A binder for this HAD family phosphatase from Treponema faces a chemically mixed surface, where leucines and isoleucines lie among amides and charged groups. Burying hydrocarbon is favorable, but stripping water from a polar group costs energy unless a new partner replaces it.

Target sequence: MIFIFDMGGVVTTSAAVEKQICNVIGISEEQFFEYCGCGNGNASYGDPGVKLNKYVPNSSDLLTLLSNGTITTNQFWQEFSARSGKSIQSDYWHLLFHPELNGDVVKIVKKLRGKYRVVCGTNTIDSHYMNHIERGDYTLFDQTYASNILGVSKPDPKFWKLILLAENVNPEDAFFTDDNINNCAAASSLKLRVHQFINAADLEAAVSEWL

The starting design is a 70-residue minibinder, two helices joined by a loop: MKKSKKEKEELEEELEEMREELRMNLRMFQEMAKKGGYDSPAPSPDKKEFNKLLEEFFAAYELKEELKKE

Modelled complex:
Amino acid sequence: MIFIFDMGGVVTTSAAVEKQICNVIGISEEQFFEYCGCGNGNASYGDPGVKLNKYVPNSSDLLTLLSNGTITTNQFWQEFSARSGKSIQSDYWHLLFHPELNGDVVKIVKKLRGKYRVVCGTNTIDSHYMNHIERGDYTLFDQTYASNILGVSKPDPKFWKLILLAENVNPEDAFFTDDNINNCAAASSLKLRVHQFINAADLEAAVSEWL
Amino acid sequence: MKKSKKEKEELEEELEEMREELRMNLRMFQEMAKKGGYDSPAPSPDKKEFNKLLEEFFAAYELKEELKKE
């Protein structure tokens, strides 16, 4: 058995910063996503939520390029500045990101690590990856698999295939937990054991046979 | 017969070496990010070499999966 944890909304609070970015630079959320090439004001880089079906990934979408590590954070702000006509001089992705650990989930992670490999499978960007490095958050896991490093993001099936290959486990021996229903559906289609995260008590019940 | 037991064992050994290299590179990315700090002008790490490793890793895995069907 291997345990694969999502980071944002599971091990940490959901700390989306798009609204704060918009406030700092003086634009609407609709404008922000339009300048990113998304055409949808409800999308997020690592968790497009229930509106993912309106958010169509393409090569010009700066959030997808950033999440896959195709562009750097500096390249993101250069292109965003060109599209918006604003001169963005600070990395607001990094400056505004302040997640908090979910202490009850961290306890479950530590208990499982006493007996099994526990890994992180996260959609992230270079700036937020650096925030987690600075905080020491990834030391909770035996290994972290981050979209910006791997070049592929959830819900692309290749994301889980990379983890399963790297960990040398069959899908039926992997437990995956994520708060995003689209990511859960994708992992389930690959025959992983899947839990849609609600809260720590629900997760503890779901993994109780391995505790 | 196209693949011997020895050839399949050699492929498994290559996959295990690639797994260790992959995990080592992921740890190195974390260490380089930590050492370089956020304001580092140089991108860490070399994504071209890592992407090549990922491609080779998938190719070796696909071959292994094809051999299981025999």

All structures and outcomes here are computed, and none has been measured. Each mutant is made from, and compared with, the best design so far, called the incumbent. Substitutions are always in the binder.

## Mutant 1: Tyr61Ile

Tyr61, in helix 2, rests against the target's Leu165. Where Tyr61Ile is made, predicted affinity climbs, and the mutant becomes the incumbent. Ile61 reaches the target's Lys161 and Leu162 as well as Leu165, while the binder's Leu15, Arg19 and Lys64 also settle against Leu165. A compact hydrocarbon side chain probably lets both helices close around that leucine.

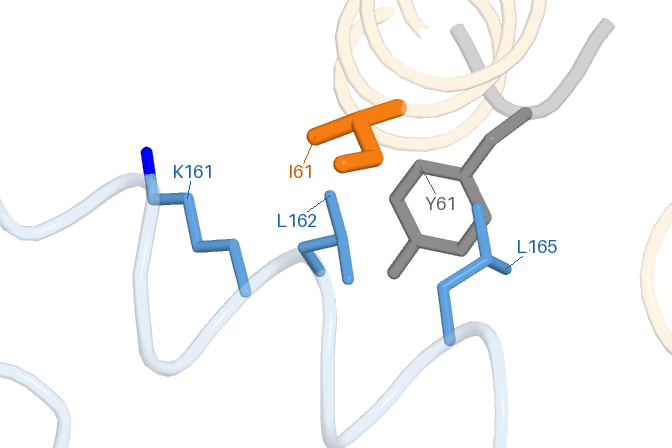
Tyr61Ile, with the old side chain in gray, the new one in orange, and target residues Lys161, Leu162 and Leu165 in blue. Here and below, any dashes link polar atoms that lie close in one sampled model; the text counts only contacts that most of the models share.

## Mutant 2: Phe58Leu

Phe58, in helix 2, touches the target's Val152, Lys158 and Leu162. With Phe58Leu, the binder is expected to bind far less tightly. Leu58 keeps only Leu162, which suggests that it is too small to cover the surface the ring spans.

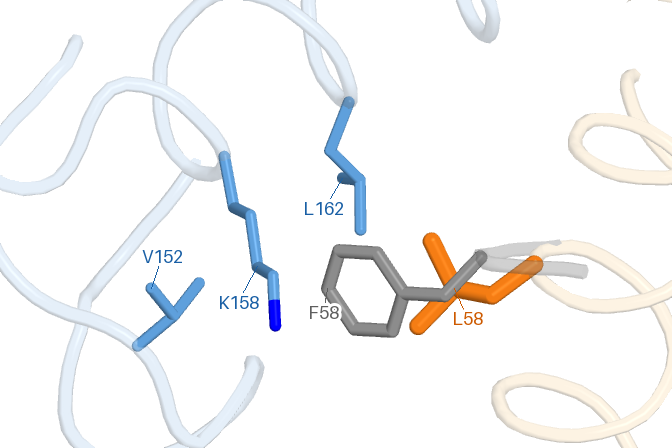
Phe58Leu beside target residues Val152, Lys158 and Leu162.

## Mutant 3: Arg19Asp + Lys47Met

Arg19, in helix 1, hydrogen-bonds to the target's Asn168 and Leu165 backbone; Lys47, in helix 2, has no steady partner. Carrying both substitutions, the modelled complex appears far less stable than the incumbent, and no reliable binding geometry emerges. Aspartate cannot replace arginine as a hydrogen-bond donor, a plausible cause, though neither change is tested alone.

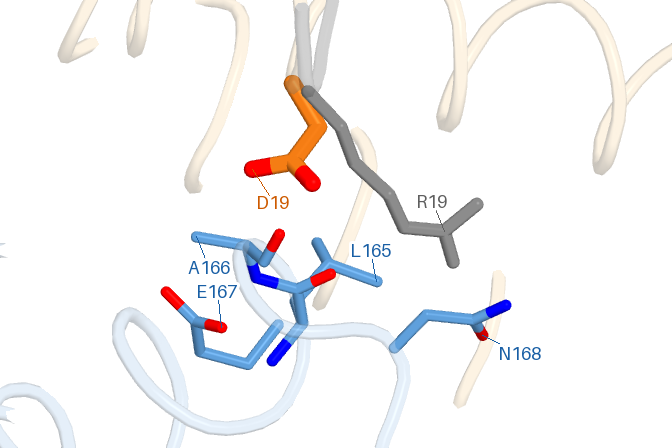
Arg19Asp overlaid on the incumbent's pose, with target residues Leu165 through Asn168.

## Mutant 4: Arg23Ile

Arg23, in helix 1, touches the target's Gln143 and hydrogen-bonds to its Ala166 backbone, but lies near the like charge of its Arg117. Where Arg23Ile is made, predicted affinity slips. Ile23 retains only the Gln143 contact, and the binder's Arg27 loses its hydrogen bond to that glutamine. A β-branched, nonpolar side chain may fit here poorly enough to outweigh any relief from repulsion.

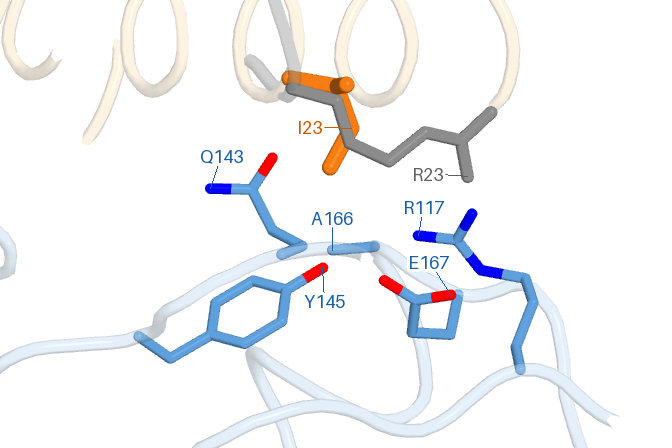
Arg23Ile near target residues Arg117, Gln143 and Ala166.

## Mutant 5: Gln30His

Gln30, in helix 1, leans on the target's Ile133. With Gln30His, the binder is expected to bind less tightly. His30 still meets Ile133, but the binder's Arg23 and Arg27 lose contact with the target's Gln143. The rigid ring may nudge this stretch of helix out of place.

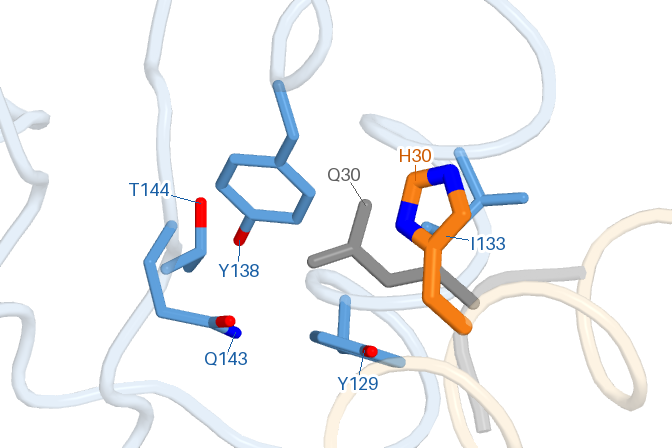
Gln30His with target residues Tyr129, Ile133 and Gln143.

## Mutant 6: Phe57His

Phe57, in helix 2, covers the target's Leu165 and Ala166. Carrying Phe57His, the modelled complex appears far less stable than the incumbent. The binder can no longer be placed with confidence, probably because a polar ring suits this hydrophobic patch poorly.

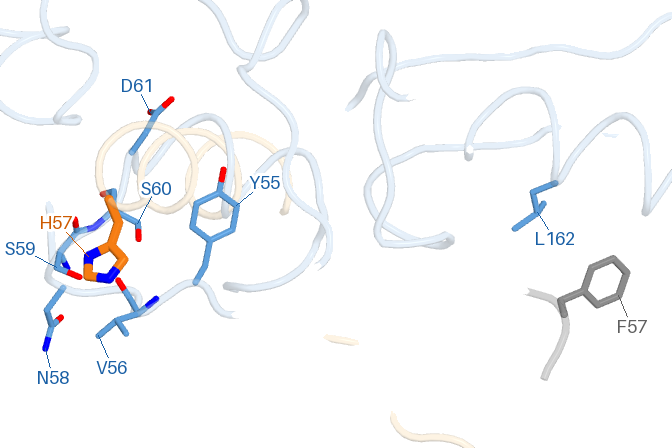
Phe57His overlaid on the incumbent's pose, with target residues including Tyr55, Val56 and Leu162.

## Mutant 7: Glu7Arg + Arg23Asn + Lys47Leu

Glu7, early in helix 1, and Lys47 lack steady contacts, whereas Arg23 meets the target's Gln143 and Ala166. Where these substitutions are made, predicted affinity drops sharply. No dependable structure results, so contacts cannot identify the cause.

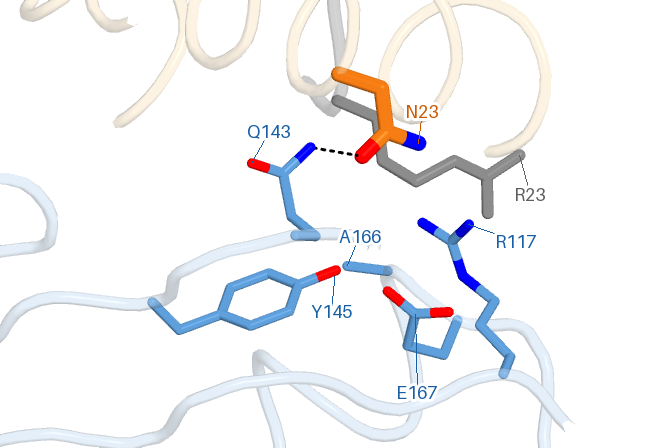
Arg23Asn near target residues Arg117, Gln143 and Ala166.

## Mutant 8: Arg23Phe + Ile61Glu

Arg23 changes again, now with Ile61, which touches the target's Lys161, Leu162 and Leu165. With this pair, the binder is expected to bind less tightly. Phe23 lies against the target's Gln143 and Ala166, while Glu61 keeps only Leu165, against which the binder's Leu15 and Arg19 no longer pack. A charge beside the leucines is the likely liability.

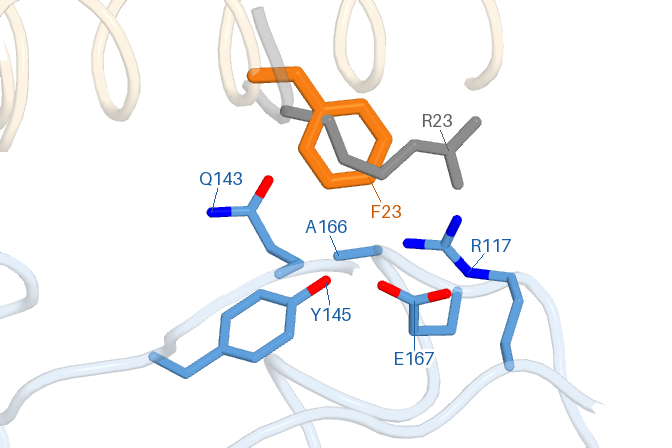
Arg23Phe beside target residues Arg117, Gln143 and Ala166.

## Mutant 9: Phe50Ile + Ala60Ser

In helix 2, Phe50 sits on the target's Ile149, and Ala60 grazes its Leu165. Carrying both substitutions, the modelled complex appears much less stable than the incumbent, and its arrangement is uncertain. Either the lost ring or the added hydroxyl could be responsible.

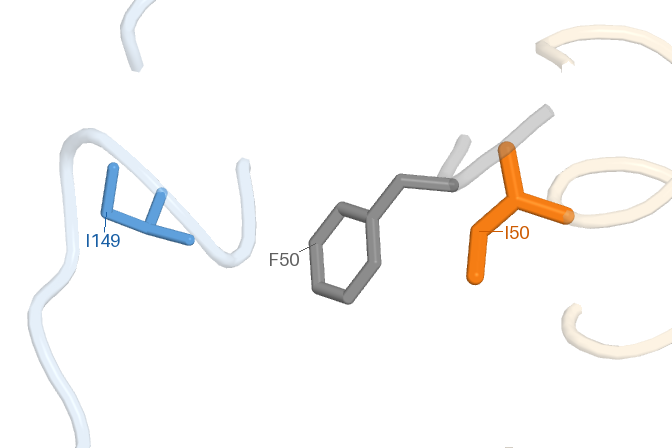
Phe50Ile overlaid on the incumbent's pose, with target residue Ile149.

## Mutant 10: Arg23Leu + Phe57Lys

Arg23 and Phe57 both contact the target's Ala166, one by hydrogen bonding and one by packing. Where both are replaced, predicted affinity falls steeply, leaving no trustworthy pose. Burying lysine's charge would probably be costly, though Leu23 may contribute.

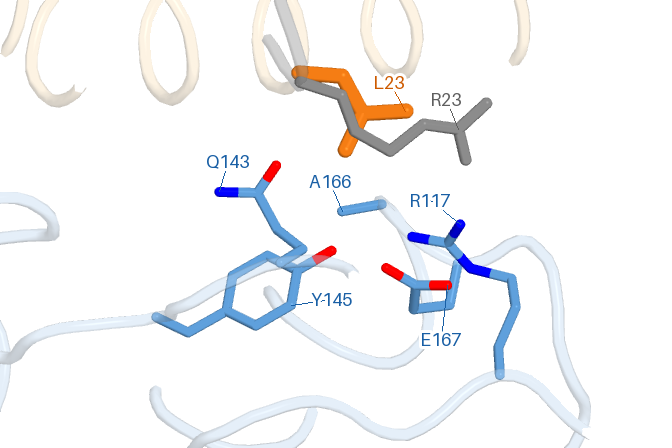
Arg23Leu near target residues Arg117, Gln143 and Ala166.

## Mutant 11: Leu15Val + Arg19Lys + Phe57Trp

Leu15, in helix 1, joins Arg19 and Phe57 around the target's Leu165. With these three substitutions, the binder is expected to bind far less tightly, and its position is unresolved. Each change preserves chemical class, so shape probably matters at one or more of these positions.

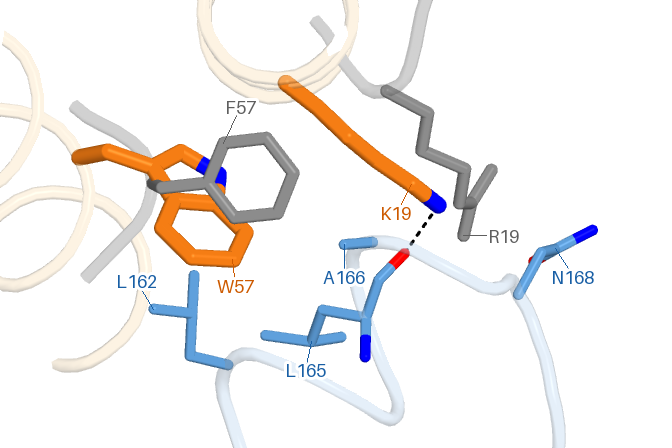
Arg19Lys + Phe57Trp with target residues Leu162, Leu165, Ala166 and Asn168.

## Mutant 12: Arg23Phe + Glu65Asp

Arg23 meets the target's Gln143 and Ala166, and Glu65, in helix 2, forms a salt bridge with its Lys161. Carrying this pair, the modelled complex appears about as stable as the incumbent, which stays. Phe23 touches Gln143, and Asp65 preserves the bridge. The hydrogen bond from Arg23 thus seems dispensable, and Ile61Glu looks more clearly like the problem in mutant 8.

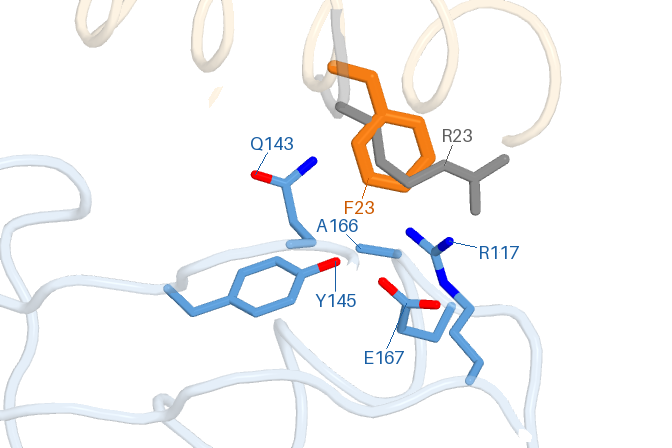
Arg23Phe with target residues Gln143, Tyr145 and Ala166.

## Mutant 13: Met24Gly + Ile61Asp

Met24, in helix 1, has no steady target contact; Ile61 meets the target's Lys161, Leu162 and Leu165. Where both substitutions are made, predicted affinity slips. Asp61 touches only Leu165, as Glu61 did, again suggesting that an acid fits poorly. Glycine may also loosen the helix.

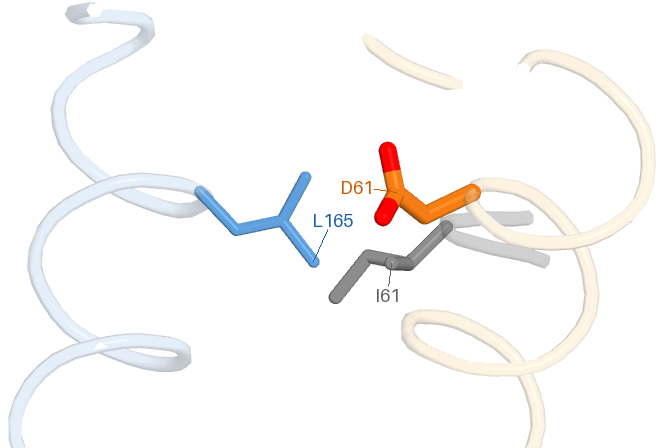
Ile61Asp and target residue Leu165, with the incumbent overlaid on the mutant's pose.

## Mutant 14: Phe57Tyr

This substitution adds a hydroxyl to the ring covering the target's Leu165 and Ala166. With Phe57Tyr, the binder is expected to bind far less tightly. No convincing pose remains, perhaps because the hydroxyl finds neither room nor a partner.

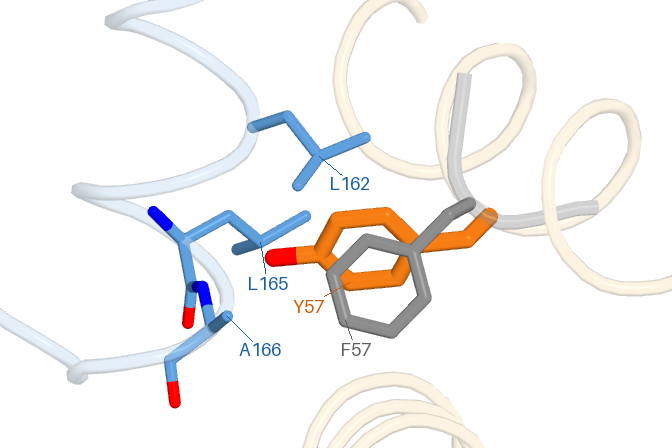
Phe57Tyr overlaid on the incumbent's pose, with target residues Leu162, Leu165 and Ala166.

## Mutant 15: Arg23Asn + Pro43Gln + Phe57Met

Arg23 contacts the target's Gln143 and Ala166, Phe57 covers its Leu165 and Ala166, and Pro43, in the loop, has no steady partner. Carrying all three substitutions, the modelled complex appears far more stable than the incumbent, and this mutant takes over.

The binder shifts on the target. Asn23 hydrogen-bonds to the target's Gln143, Gln43 touches its Thr72, and Met57 lies against its Leu162 and Leu165. The binder's Ser40 and Lys47 gain hydrogen bonds to the target's Asp126 and Ile149 backbone, respectively. Neutral asparagine avoids repelling the target's Arg117, and flexible, nonpolar methionine may accommodate the shift. No single substitution can be credited, especially since Arg23Asn also appears in mutant 7.

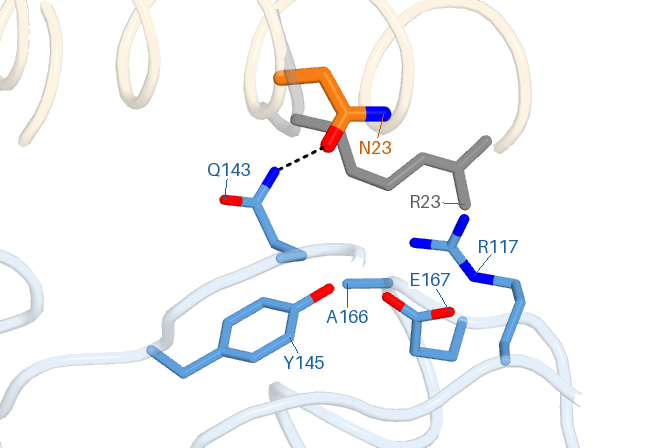
Arg23Asn with target residues Arg117, Gln143 and Tyr145.

## Mutant 16: Ala33Phe + Ala42Leu

In the shifted pose, Ala33 of helix 1 touches the target's Tyr129 and Ile133, and Ala42 of the loop touches its Gly69 and Thr70. With this pair, the binder is expected to bind more tightly, and both substitutions are kept. Phe33 meets the target's Asp126, Tyr129 and Met130, while Leu42 reaches its Asp126, Asn148 and Ile149. The larger side chains probably bury more surface, though their separate shares are unknown.

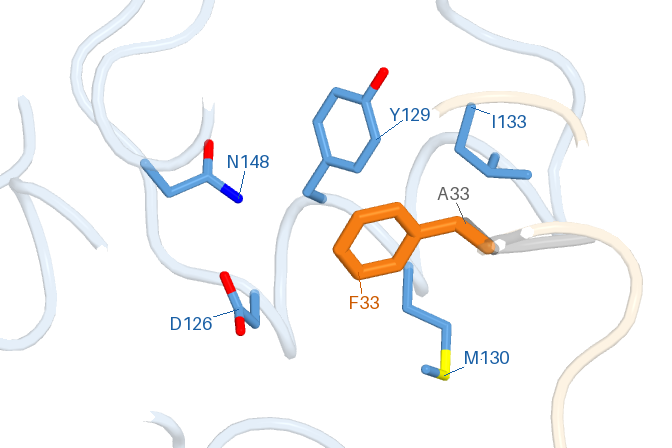
Ala33Phe beside target residues Asp126, Tyr129 and Met130.

## What the predictions favor

The best design carries Arg23Asn + Ala33Phe + Ala42Leu + Pro43Gln + Phe57Met + Tyr61Ile and is predicted to bind far more tightly than the start.

Its sequence: MKKSKKEKEELEEELEEMREELNMNLRMFQEMFKKGGYDSPLQSPDKKEFNKLLEEMFAAIELKEELKKE

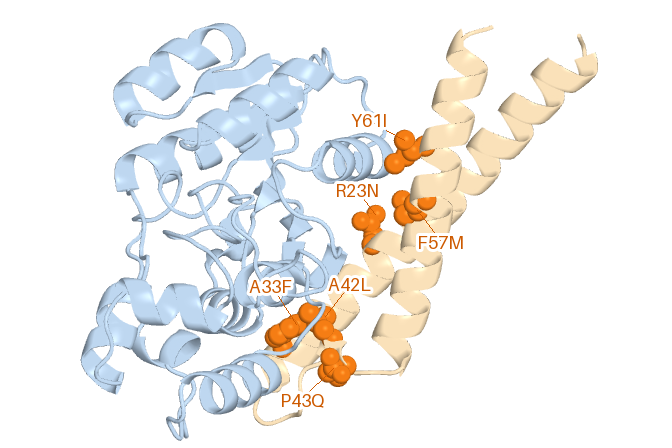
The whole final complex, with the target pale blue, the binder pale orange, and side chains that differ from the start as orange spheres.

The predictions favor a closely fitted hydrophobic cover for the target's Leu162 and Leu165, supplied by the binder's Leu15, Leu54, Met57, Phe58 and Ile61. Position 58 prefers phenylalanine to leucine, whereas 61 prefers isoleucine to tyrosine. A second nonpolar group on the binder, Phe29, Leu42 and Phe50, surrounds the target's Ile149, and Phe33 extends the cover to the target's Tyr129 and Met130.

Polar binder residues do well with specific target partners: Arg19 with Asn168 and the Leu165 backbone, Asn23 with Gln143, and an acid at 65 with Lys161.

The substitutions most clearly disfavored are polar rings at 57, leucine at 58, isoleucine at 23 and histidine at 30. On the weaker evidence of combined substitutions, the predictions also discourage lysine or tryptophan at 57, acids at 61, and replacing Arg19 or Phe50.